A threonine on a proline-rich loop sat at the centre of this site, offering an antibody both its side chain and its backbone for hydrogen bonding. The target was a cupin domain-containing protein from the TACK group. All structures and outcomes here were computed rather than measured, and real binding may differ.

Target sequence: MPVINAKEITGYLVPKPAERELKVVLAPQLGNYDKATILLSLIPPGSSTGLHQHGSDEIMYVVSGEGEAIEIVEGKQTVTKIKPGYVIRTTPGIQHEIKNTGSTTLELFCVFIPPLPTAGAVAEAINKAKEYYSTKRQ

Starting antibody Fv: VH: EVQLVESGGGLVKPGGSLKLSCAASGFTFSSYDMSWVRQTPEKRLEWVAMISPNSGYKYYPDSVKGRFTISRDNAKNTLYLQMSSLRSEDTAMYYCARDSEFLDFDYWGQGTLVTVSA VL: DIQMTQSPASQSASLGESVTITCLASQTIYESVAWYQQKPGKSPQLLIYAANNLADGVPSRFSGSGSGTKFSFKISSLQAEDFVSYYCQQAFDYPYTFGGGTKLEIK

Predicted structure:
């Protein structure tokens, strides 16, 4: 199907301390797109992505909720408040964190270029998405 | 200074069991994915297990799945590999390795030798 | 499983020369390749990550390149300590896999 309802996809529930739900929509590992990883990140109130980095360029669009985008460059922290309609771009190797500082779910639409490798929470989320797509193809 | 020190290797008969340990220091152990990587007598490198920081994910190649169990104790900064149903092809130098966020292995221990022989 | 085919298995060269080692992945791994050096009796050491980034403390005579399925590792101006073994590793998908290794020997 050329049109996907991302919210119907079975997500992986990342445990604390970076509690969130990850729904992988498009990825090479799913066989449905080979140029990027595209996923939803659903962050409950009081939670975050944790401070992390990766080798992919990342673009995030705030679908709903509110929070803070945190970036550390050369040991210097920058904090920017985010709300629906905001776009966050992080470059490879830069440490960053997205925190939910609001009272509702912070929903992010995330694009990774090149695609993310199969590791950690992403590996589990890909497996959940594979389960969803396999039952849908029936 | 990041240090990883393996122990628990030795000689074991086929079908036997061993538990390897790896003492970690010089970094926040509880923040990193950790792996075991082995090197056969033929010098081939094989990844054999990975564990996430909170033990929420564990991964194994098919060659050891069901026979090896990776675990960690973050309070003791220690990584473990429980090996059972050992085979001669499991003979190798076993390295404790830290997984980077780029999914390579950025620090390795000195290794502990496991020999499986009748 | 992603197969990494490393060549050559061995290579002879003289001090001051340059050498190139190649790894071919059985499917695209984008830029998710690492290169390791292993001295006799020692554990592997990371040299290059994400295809072309030098690990901390690695001399600039080491370099990596490539994307997709074909990757190259180059040592410029060979030093005596460089005549050891080298491995590539794909870091894209489980199980993570290594090339078969290249032993670099002095002529």
């Amino acid at each position: 199907m050329p049109v996907i309802n991302a919210k119907e996809i079975t997500g992986y529930l990342v445990p604390k301390p970076a509690e969130r739900e990850l729904k992988v929509v498009l990825a090479p590992q799913l066989g449905n797109y080979d140029k990027a990883t595209i996923l939803l990140s659903l962050i409950p109130p009081g939670s975050s992505t944790g401070l992390h980095q990766h080798g992919s360029d990342e673009i995030m669009y705030v679908v709903s909720g509110e929070g803070e985008a945190i970036e550390i460059v050369e040991g210097k922290q920058t904090v920017t408040k985010i709300k629906p309609g905001y776009v966050i771009r992080t470059t490879p190797g830069i440490q960053h964190e997205i925190k939910n500082t609001g009272s509702t779910t912070l929903e992010l639409f995330c694009v990774f270029i090149p695609p993310l490798p199969t590791a950690g929470a992403v590996a589990e989320a890909i497996n959940k998405a594979k389960e969803y797509y396999s039952t849908k193809r029936q | 200074e990041v240090q990883l020190v393996e122990s628990g290797g030795g000689l074991v008969k086929p079908g036997g069991s061993l538990k390897l340990s790896c003492a970690a220091s010089g970094f926040t152990f509880s923040s990193y994915d950790m792996s075991w990587v082995r090197q056969t007598p033929e010098k081939r490198l094989e990844w054999v297990a990975m564990i996430s920081p909170n033990s929420g994910y564990k991964y194994y190649p098919d060659s050891v799945k069901g026979r090896f169990t990776i675990s960690r104790d973050n309070a003791k900064n220690t990584l473990y590999l429980q090996m059972s149903s050992l085979r001669s092809e499991d003979t190798a130098m076993y390295y404790c390795a830290r997984d980077s966020e780029f999914l390579d292995f950025d620090y390795w221990g000195q290794g502990t030798l496991v020999t499986v022989s009748a | 499983d992603i197969q990494m085919t490393q060549s050559p298995a061995s290579q002879s060269a003289s001090l001051g020369e340059s050498v190139t080692i190649t790894c071919l992945a059985s499917q695209t791994i984008y830029e998710s390749v690492a290169w390791y050096q292993q001295k006799p009796g020692k554990s592997p050491q990371l040299l290059i990550y994400a295809a072309n980034n030098l690990a901390d403390g690695v001399p600039s005579r080491f370099s990596g390149s490539g994307s997709g399925t074909k990757f190259s590792f180059k040592i410029s101006s060979l030093q005596a300590e460089d005549f050891v073994s080298y491995y590539c590793q794909q870091a894209f998908d489980y199980p993570y896999t290594f090339g078969g290794g290249t032993k670099l020997e002095i002529k």

Numbering runs sequentially along each chain rather than following an antibody scheme. Antibody residues are labelled heavy or light, and all others belong to the target.

That threonine, Thr118, faced light CDR3. Light CDR1 lay against Asp34 and nearby prolines, heavy CDR3 met Gln53 to Gly55, and heavy CDR2 reached Tyr12, Lys16 and Glu124. Each design was built on the running best, initially this antibody, and compared with it.

## Design 1

Heavy p.Asn54Glu, light p.Phe92Tyr and light p.Tyr96Phe had a strongly negative predicted effect. Heavy Asn54 had hydrogen-bonded to the Lys16 backbone and light Tyr96 to the Thr118 backbone, while light Phe92 rested against Gln29 and Pro117. The mutations added a charge, put a hydroxyl on one ring and took it off another. The variant could not be placed reliably on the target, so its new contacts were unknown.

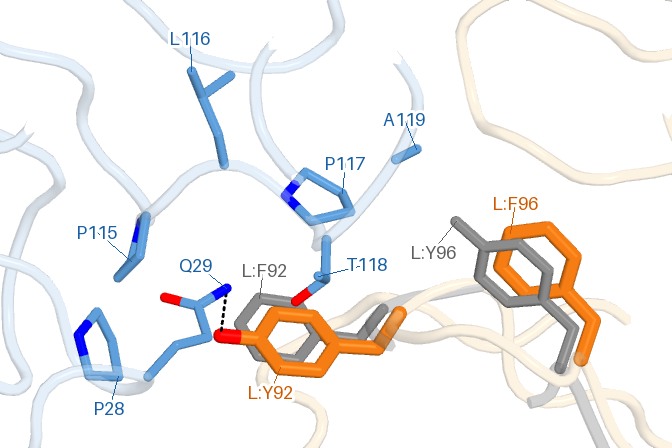
Light p.Phe92Tyr and p.Tyr96Phe near Gln29, Pro117 and Thr118, with old side chains gray, new ones orange and target residues blue. Here and below, any dashes link polar atoms that lie close in one sampled model; the description keeps to bonds found in a majority of the models.

## Design 2

The predicted effect of light p.Tyr30Val with light p.Ala91Thr was sharply negative. Light Tyr30 had nestled among Pro28, Asp34, Pro114 and Pro115 and hydrogen-bonded to the Asp34 backbone, whereas light Ala91 only grazed Pro117. Aromatic rings stack well on prolines, and valine has neither ring nor hydroxyl. That loss was a plausible cause, although no dependable complex emerged to support it.

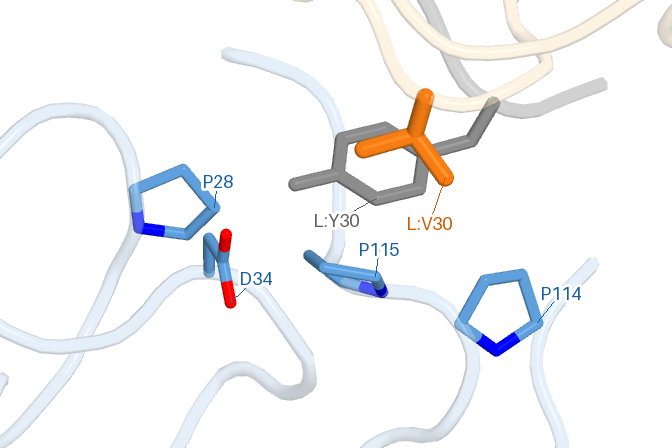
Light p.Tyr30Val among target Pro28, Asp34, Pro114 and Pro115.

## Design 3

Combining heavy p.Tyr59Met, light p.Glu31Trp and light p.Tyr94Gln gave a large negative predicted effect. Previously, heavy Tyr59 had hydrogen-bonded to Glu124, light Tyr94 had covered Thr118, Ala119 and Ala123, and light Glu31 had brushed Pro114. Tryptophan may have been too bulky for its position, but the new arrangement was too uncertain to tell.

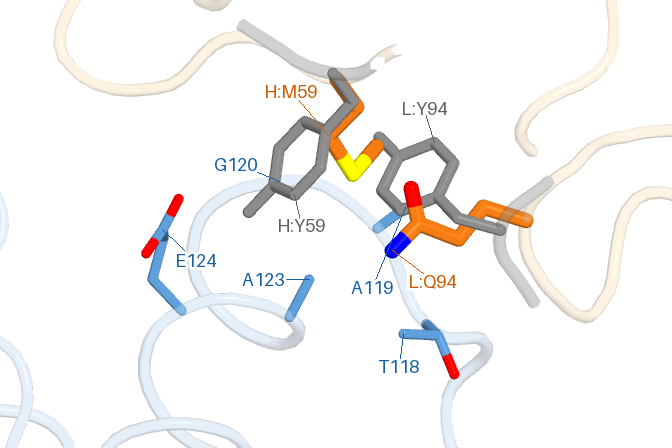
Light p.Tyr94Gln and heavy p.Tyr59Met beside target Thr118, Ala119, Ala123 and Glu124.

## Design 4

For heavy p.Asn54Tyr and light p.Tyr94Ala, the predicted effect was markedly negative. A large ring replaced the small amide that had bonded to the Lys16 backbone, and a methyl group replaced the ring over Ala119. With no trustworthy structure, crowding at one position could not be distinguished from lost packing at the other.

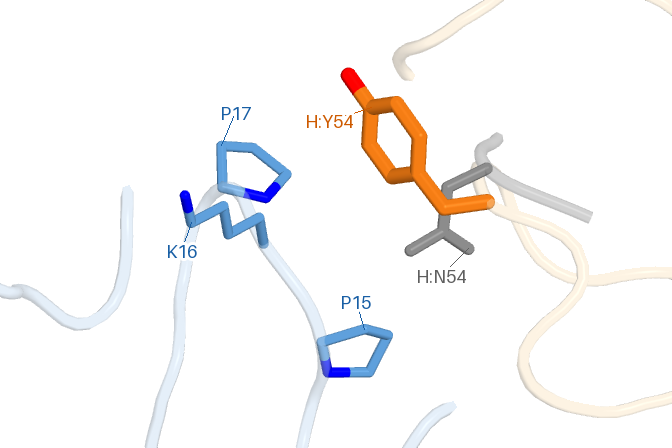
Heavy p.Asn54Tyr next to target Pro15, Lys16 and Pro17.

## Design 5

Heavy p.Tyr59Arg, light p.Ser32Ile and light p.Asp93Asn were predicted to have a strongly negative effect. Heavy Tyr59 had bonded to Glu124 and light Asp93 to Thr118, while light Ser32 lay at the edge of Pro117. Arginine can pair with glutamate, but the antibody found no convincing orientation in which to show this. Isoleucine's bulk or the lost aspartate charge might have contributed.

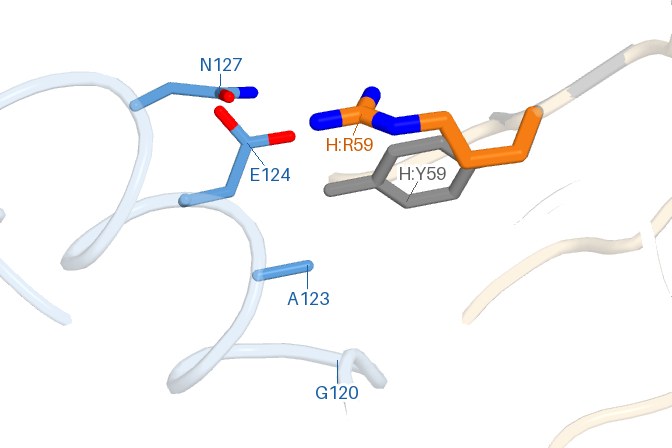
Heavy p.Tyr59Arg, overlaid on the earlier design's pose, near target Glu124 and Asn127.

## Design 6

Together, heavy p.Asn54Gln, heavy p.Tyr59Gly and light p.Tyr94Phe produced a large negative predicted effect. They lengthened the amide that had reached Lys16, removed the side chain bonded to Glu124 and stripped the hydroxyl from the ring over Ala119. Even one extra methylene can misalign a hydrogen bond, but the complex was too poorly defined to reveal a cause.

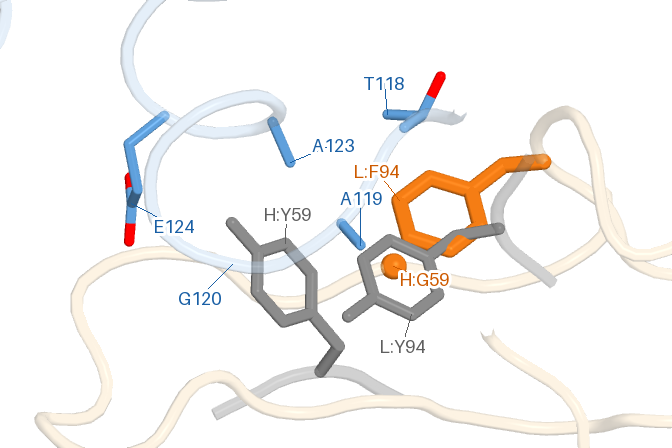
Light p.Tyr94Phe and heavy p.Tyr59Gly with target Thr118, Ala119 and Glu124.

## Design 7

With heavy p.Asn54Asp, p.Glu101Ser and p.Leu103Phe, the predicted effect was steeply negative. Besides the bond from heavy Asn54 to Lys16, these mutations put heavy CDR3 contacts at risk. Heavy Glu101 had bonded to the backbone and side chain of Gln53, and heavy Leu103 had leaned on Pro117 and Ala119. Serine may have been too short to reach Gln53, though the variant's position remained unresolved.

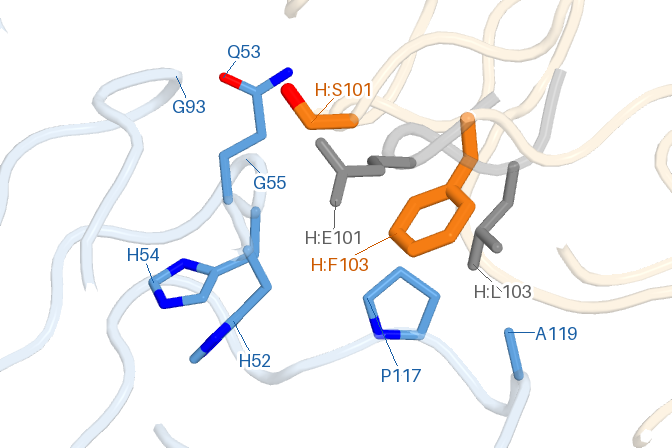
Heavy p.Glu101Ser and p.Leu103Phe near target Gln53, Pro117 and Ala119.

## Design 8

Pairing light p.Tyr30Leu with light p.Tyr94Asp had a strongly negative predicted effect. No reliable binding geometry emerged. Leucine, like valine, lacked the flat ring that had met the prolines and any hydroxyl to offer Asp34, suggesting that hydrophobicity alone was insufficient. Aspartate also introduced a charge where light Tyr94 had covered nonpolar Ala119 and Ala123.

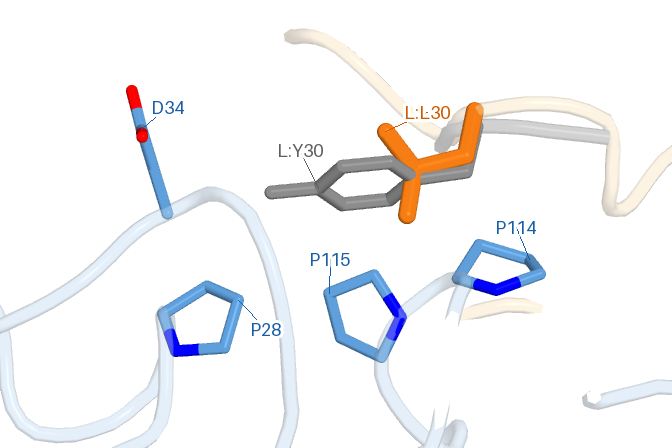
Light p.Tyr30Leu, superimposed on the earlier design's pose, among target Pro28, Asp34, Pro114 and Pro115.

## Design 9

The predicted effect of light p.Tyr30Ile, p.Phe92Ile and p.Tyr96Ala was heavily negative. These removed the rings facing the Pro28 patch and Pro117, along with the hydroxyl bonded to the Thr118 backbone. Branched isoleucine was probably a poor substitute for a flat surface against proline, although no new contacts could be assigned.

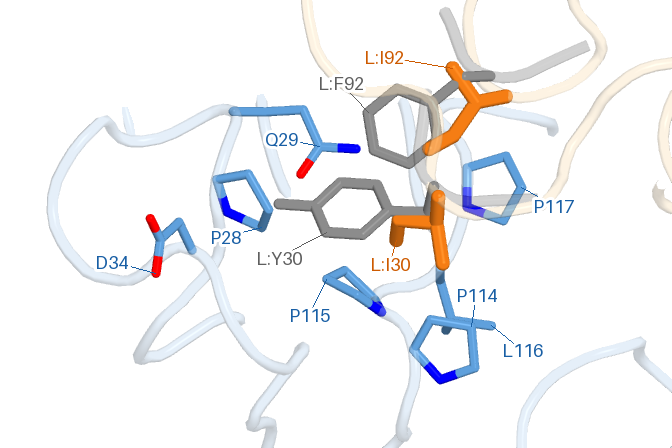
Light p.Tyr30Ile and p.Phe92Ile, laid onto the earlier design's pose, near target Pro28, Asp34, Pro115 and Pro117.

## Design 10

Heavy p.Phe102Tyr, heavy p.Leu103Asn and light p.Glu31Asn had a positive predicted effect, and all were carried into the new running best. Heavy Tyr102 retained the packing against His54 and Gly55 and extended it to Gln53. Where light Glu31 had merely skimmed Pro114, light Asn31 hydrogen-bonded to the Gly55 backbone. A neutral amide suits exposed backbone because it can both donate and accept.

These gains apparently outweighed the losses: heavy Asn103 scarcely reached Pro117 and Ala119, and light Tyr94 stopped packing against Thr118. No single mutation could be credited.

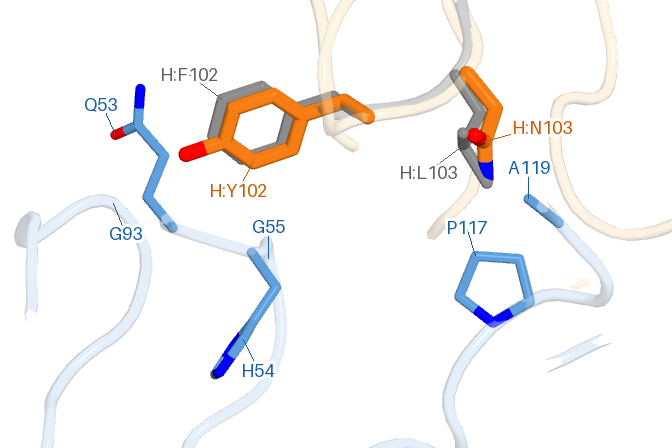
Heavy p.Phe102Tyr and p.Leu103Asn with target Gln53, His54, Gly55, Pro117 and Ala119.

## Design 11

For light p.Asn31Trp with light p.Phe92Met, the predicted effect was sharply negative. Tryptophan replaced the amide bonded to Gly55, and flexible methionine replaced the ring against Pro117. That ring may also have steadied the backbone hydrogen bond between light Phe92 and Thr118, but there was no credible model of the variant in which to check.

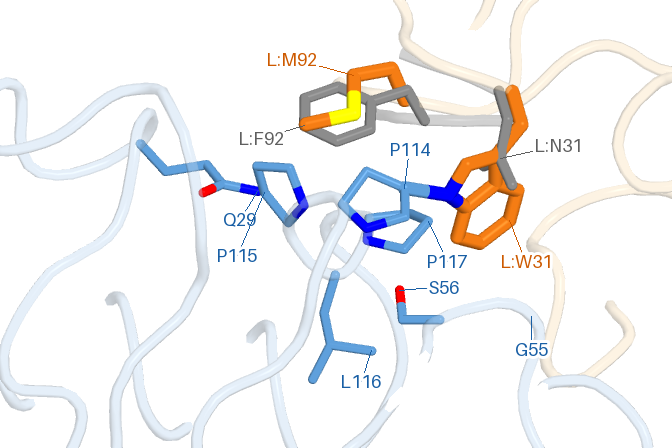
Light p.Phe92Met and p.Asn31Trp beside target Gly55, Pro114 and Pro117.

## Design 12

Heavy p.Asn103Leu, light p.Phe92Tyr and light p.Tyr94Ser brought a large negative predicted effect, leaving the antibody's placement uncertain. Leucine had fitted against Pro117 and Ala119 in the starting antibody, so suspicion fell more on the light chain. There, the ring over Ala119 was lost, and the ring against Pro117 gained a hydroxyl that may have lacked room or a partner.

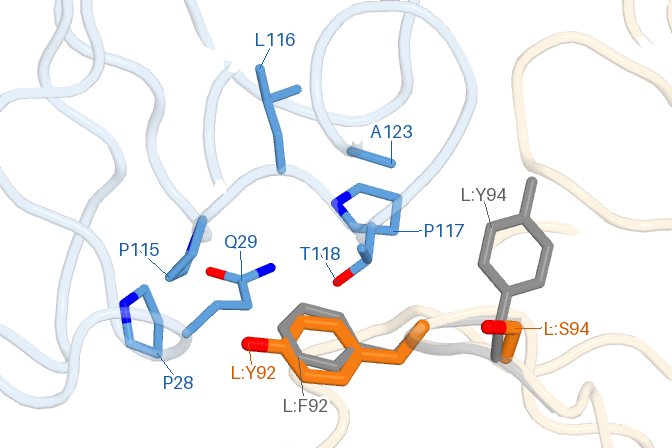
Light p.Phe92Tyr and p.Tyr94Ser, overlaid on the earlier design's pose, near target Pro117, Thr118 and Ala123.

## Design 13

The predicted effect of light p.Asn52Ser and light p.Tyr96Pro was positive, and both joined the running best. Light position 52 had no persistent target contact before or after. Light Pro96 had none either, giving up the tyrosine's bond to Thr118.

Elsewhere, heavy Asn103 settled against Ala119, light Asn31 against Pro114 and light Ala50 against Gly55. Proline restricts the backbone and may have adjusted how the loops sat, but the mutated residues' own contacts did not explain the gain.

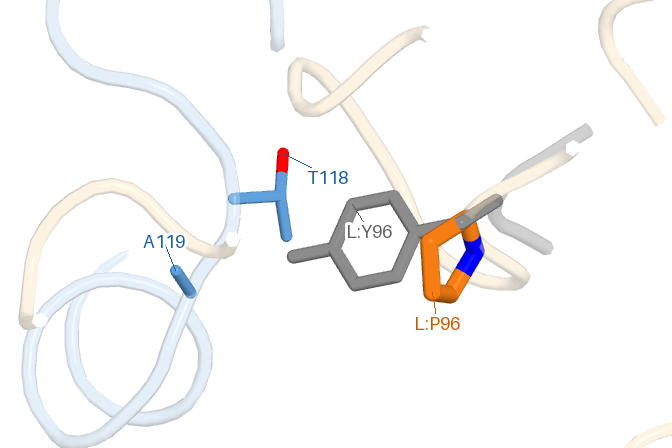
Light p.Tyr96Pro near target Thr118 and Ala119.

## Design 14

Heavy p.Tyr57Gln, heavy p.Tyr59Arg and light p.Tyr94Gly had an essentially neutral predicted effect and were not kept. Heavy Gln57 still lay against Glu124 but lost the tyrosine's packing with Gly120 and its bond to the Ala121 backbone. Heavy Arg59 gave up the Glu124 bond and only grazed Asn127, while light Gly94 let go of Thr118 and Ala119.

Heavy Glu101 also lost its packing with His52, as did light Ala50 with Gly55. Light Phe92, however, gained contact with Pro28 and Pro115 and a backbone hydrogen bond to Thr118. This may have compensated, and the replaced tyrosines appeared dispensable in this setting.

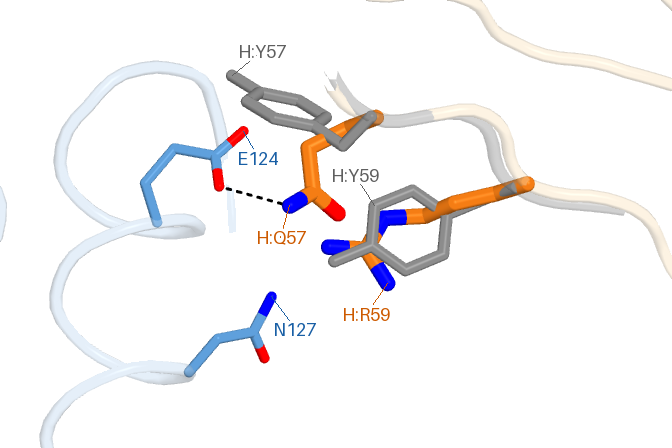
Heavy p.Tyr57Gln and p.Tyr59Arg near target Glu124 and Asn127, with the old antibody laid onto the new pose.

## Design 15

With heavy p.Glu101Leu, heavy p.Asn103Tyr and light p.Tyr94Asp, the predicted effect was strongly negative. Heavy Glu101 had rested on His52 and bonded to the Gln53 backbone, whereas leucine, whose side chain cannot hydrogen-bond, only skirted that loop. Light Asp94 lost the packing with Ala119 and hardly met Thr118. Heavy Tyr103 maintained contact with Ala119 and heavy Tyr102 gained Leu116, but these apparently could not offset the losses.

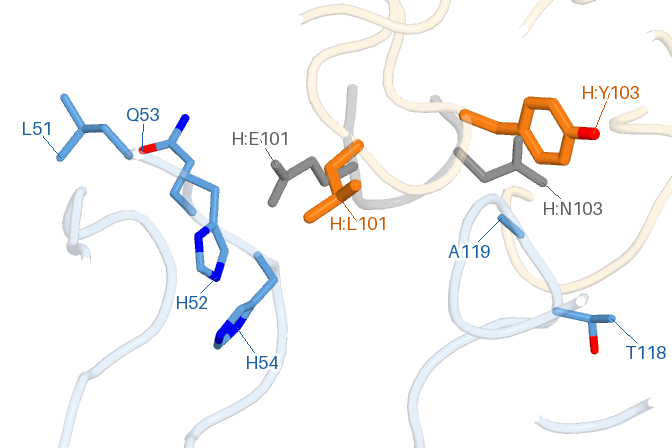
Heavy p.Glu101Leu and p.Asn103Tyr with target His52, Gln53, His54 and Ala119.

## The overall best and what the predictions favored

Design 13 was the overall best, carrying heavy p.Phe102Tyr and p.Leu103Asn with light p.Glu31Asn, p.Asn52Ser and p.Tyr96Pro. Their combined predicted effect relative to the start was strongly positive, although confidence in the modelled interface was only moderate.

Final antibody Fv: VH: EVQLVESGGGLVKPGGSLKLSCAASGFTFSSYDMSWVRQTPEKRLEWVAMISPNSGYKYYPDSVKGRFTISRDNAKNTLYLQMSSLRSEDTAMYYCARDSEYNDFDYWGQGTLVTVSA VL: DIQMTQSPASQSASLGESVTITCLASQTIYNSVAWYQQKPGKSPQLLIYAASNLADGVPSRFSGSGSGTKFSFKISSLQAEDFVSYYCQQAFDYPPTFGGGTKLEIK

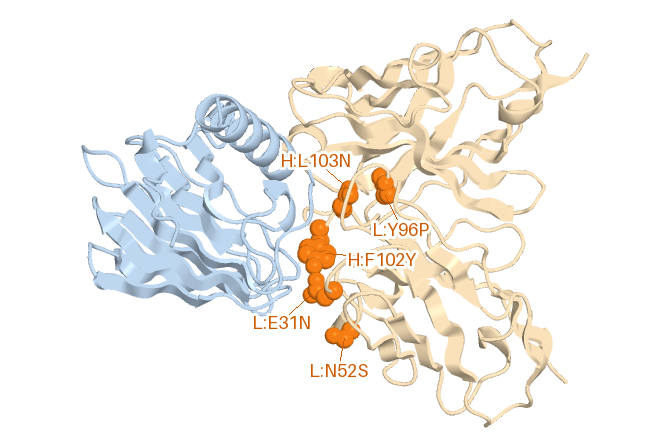
The whole final complex, with the target pale blue, the antibody pale orange and side chains that differ from the start as orange spheres.

The predictions favored aromatic rings against the target's prolines: light Tyr30 at Pro28 and Pro115, with its bond to Asp34, and light Phe92 at Pro117. Thr118 was held by the light Phe92 backbone and by light Asp93. Along His52 to Gly55, they favored polar partners for the target backbone, heavy Glu101 and light Asn31, with packing from heavy Tyr102 and small light Ala50. Compact heavy Asn103 sufficed at Ala119.

Heavy Tyr57, heavy Tyr59 and light Tyr94 covered the stretch from Thr118 to Glu124 but were replaceable in one combination, and light position 96 needed no direct contact.

The cautions were less certain because mutations always came in groups. The predictions disfavored designs with aliphatic residues at light 30, any tested substitute for light Phe92, tryptophan at light 31, aspartate at light 94, or serine or leucine at heavy 101. Designs replacing heavy Asn54 also fared poorly, although it was not among the final contacts. Overall, the predictions favored keeping flat rings on the prolines and hydrogen-bonding groups within reach of the target's loop backbone.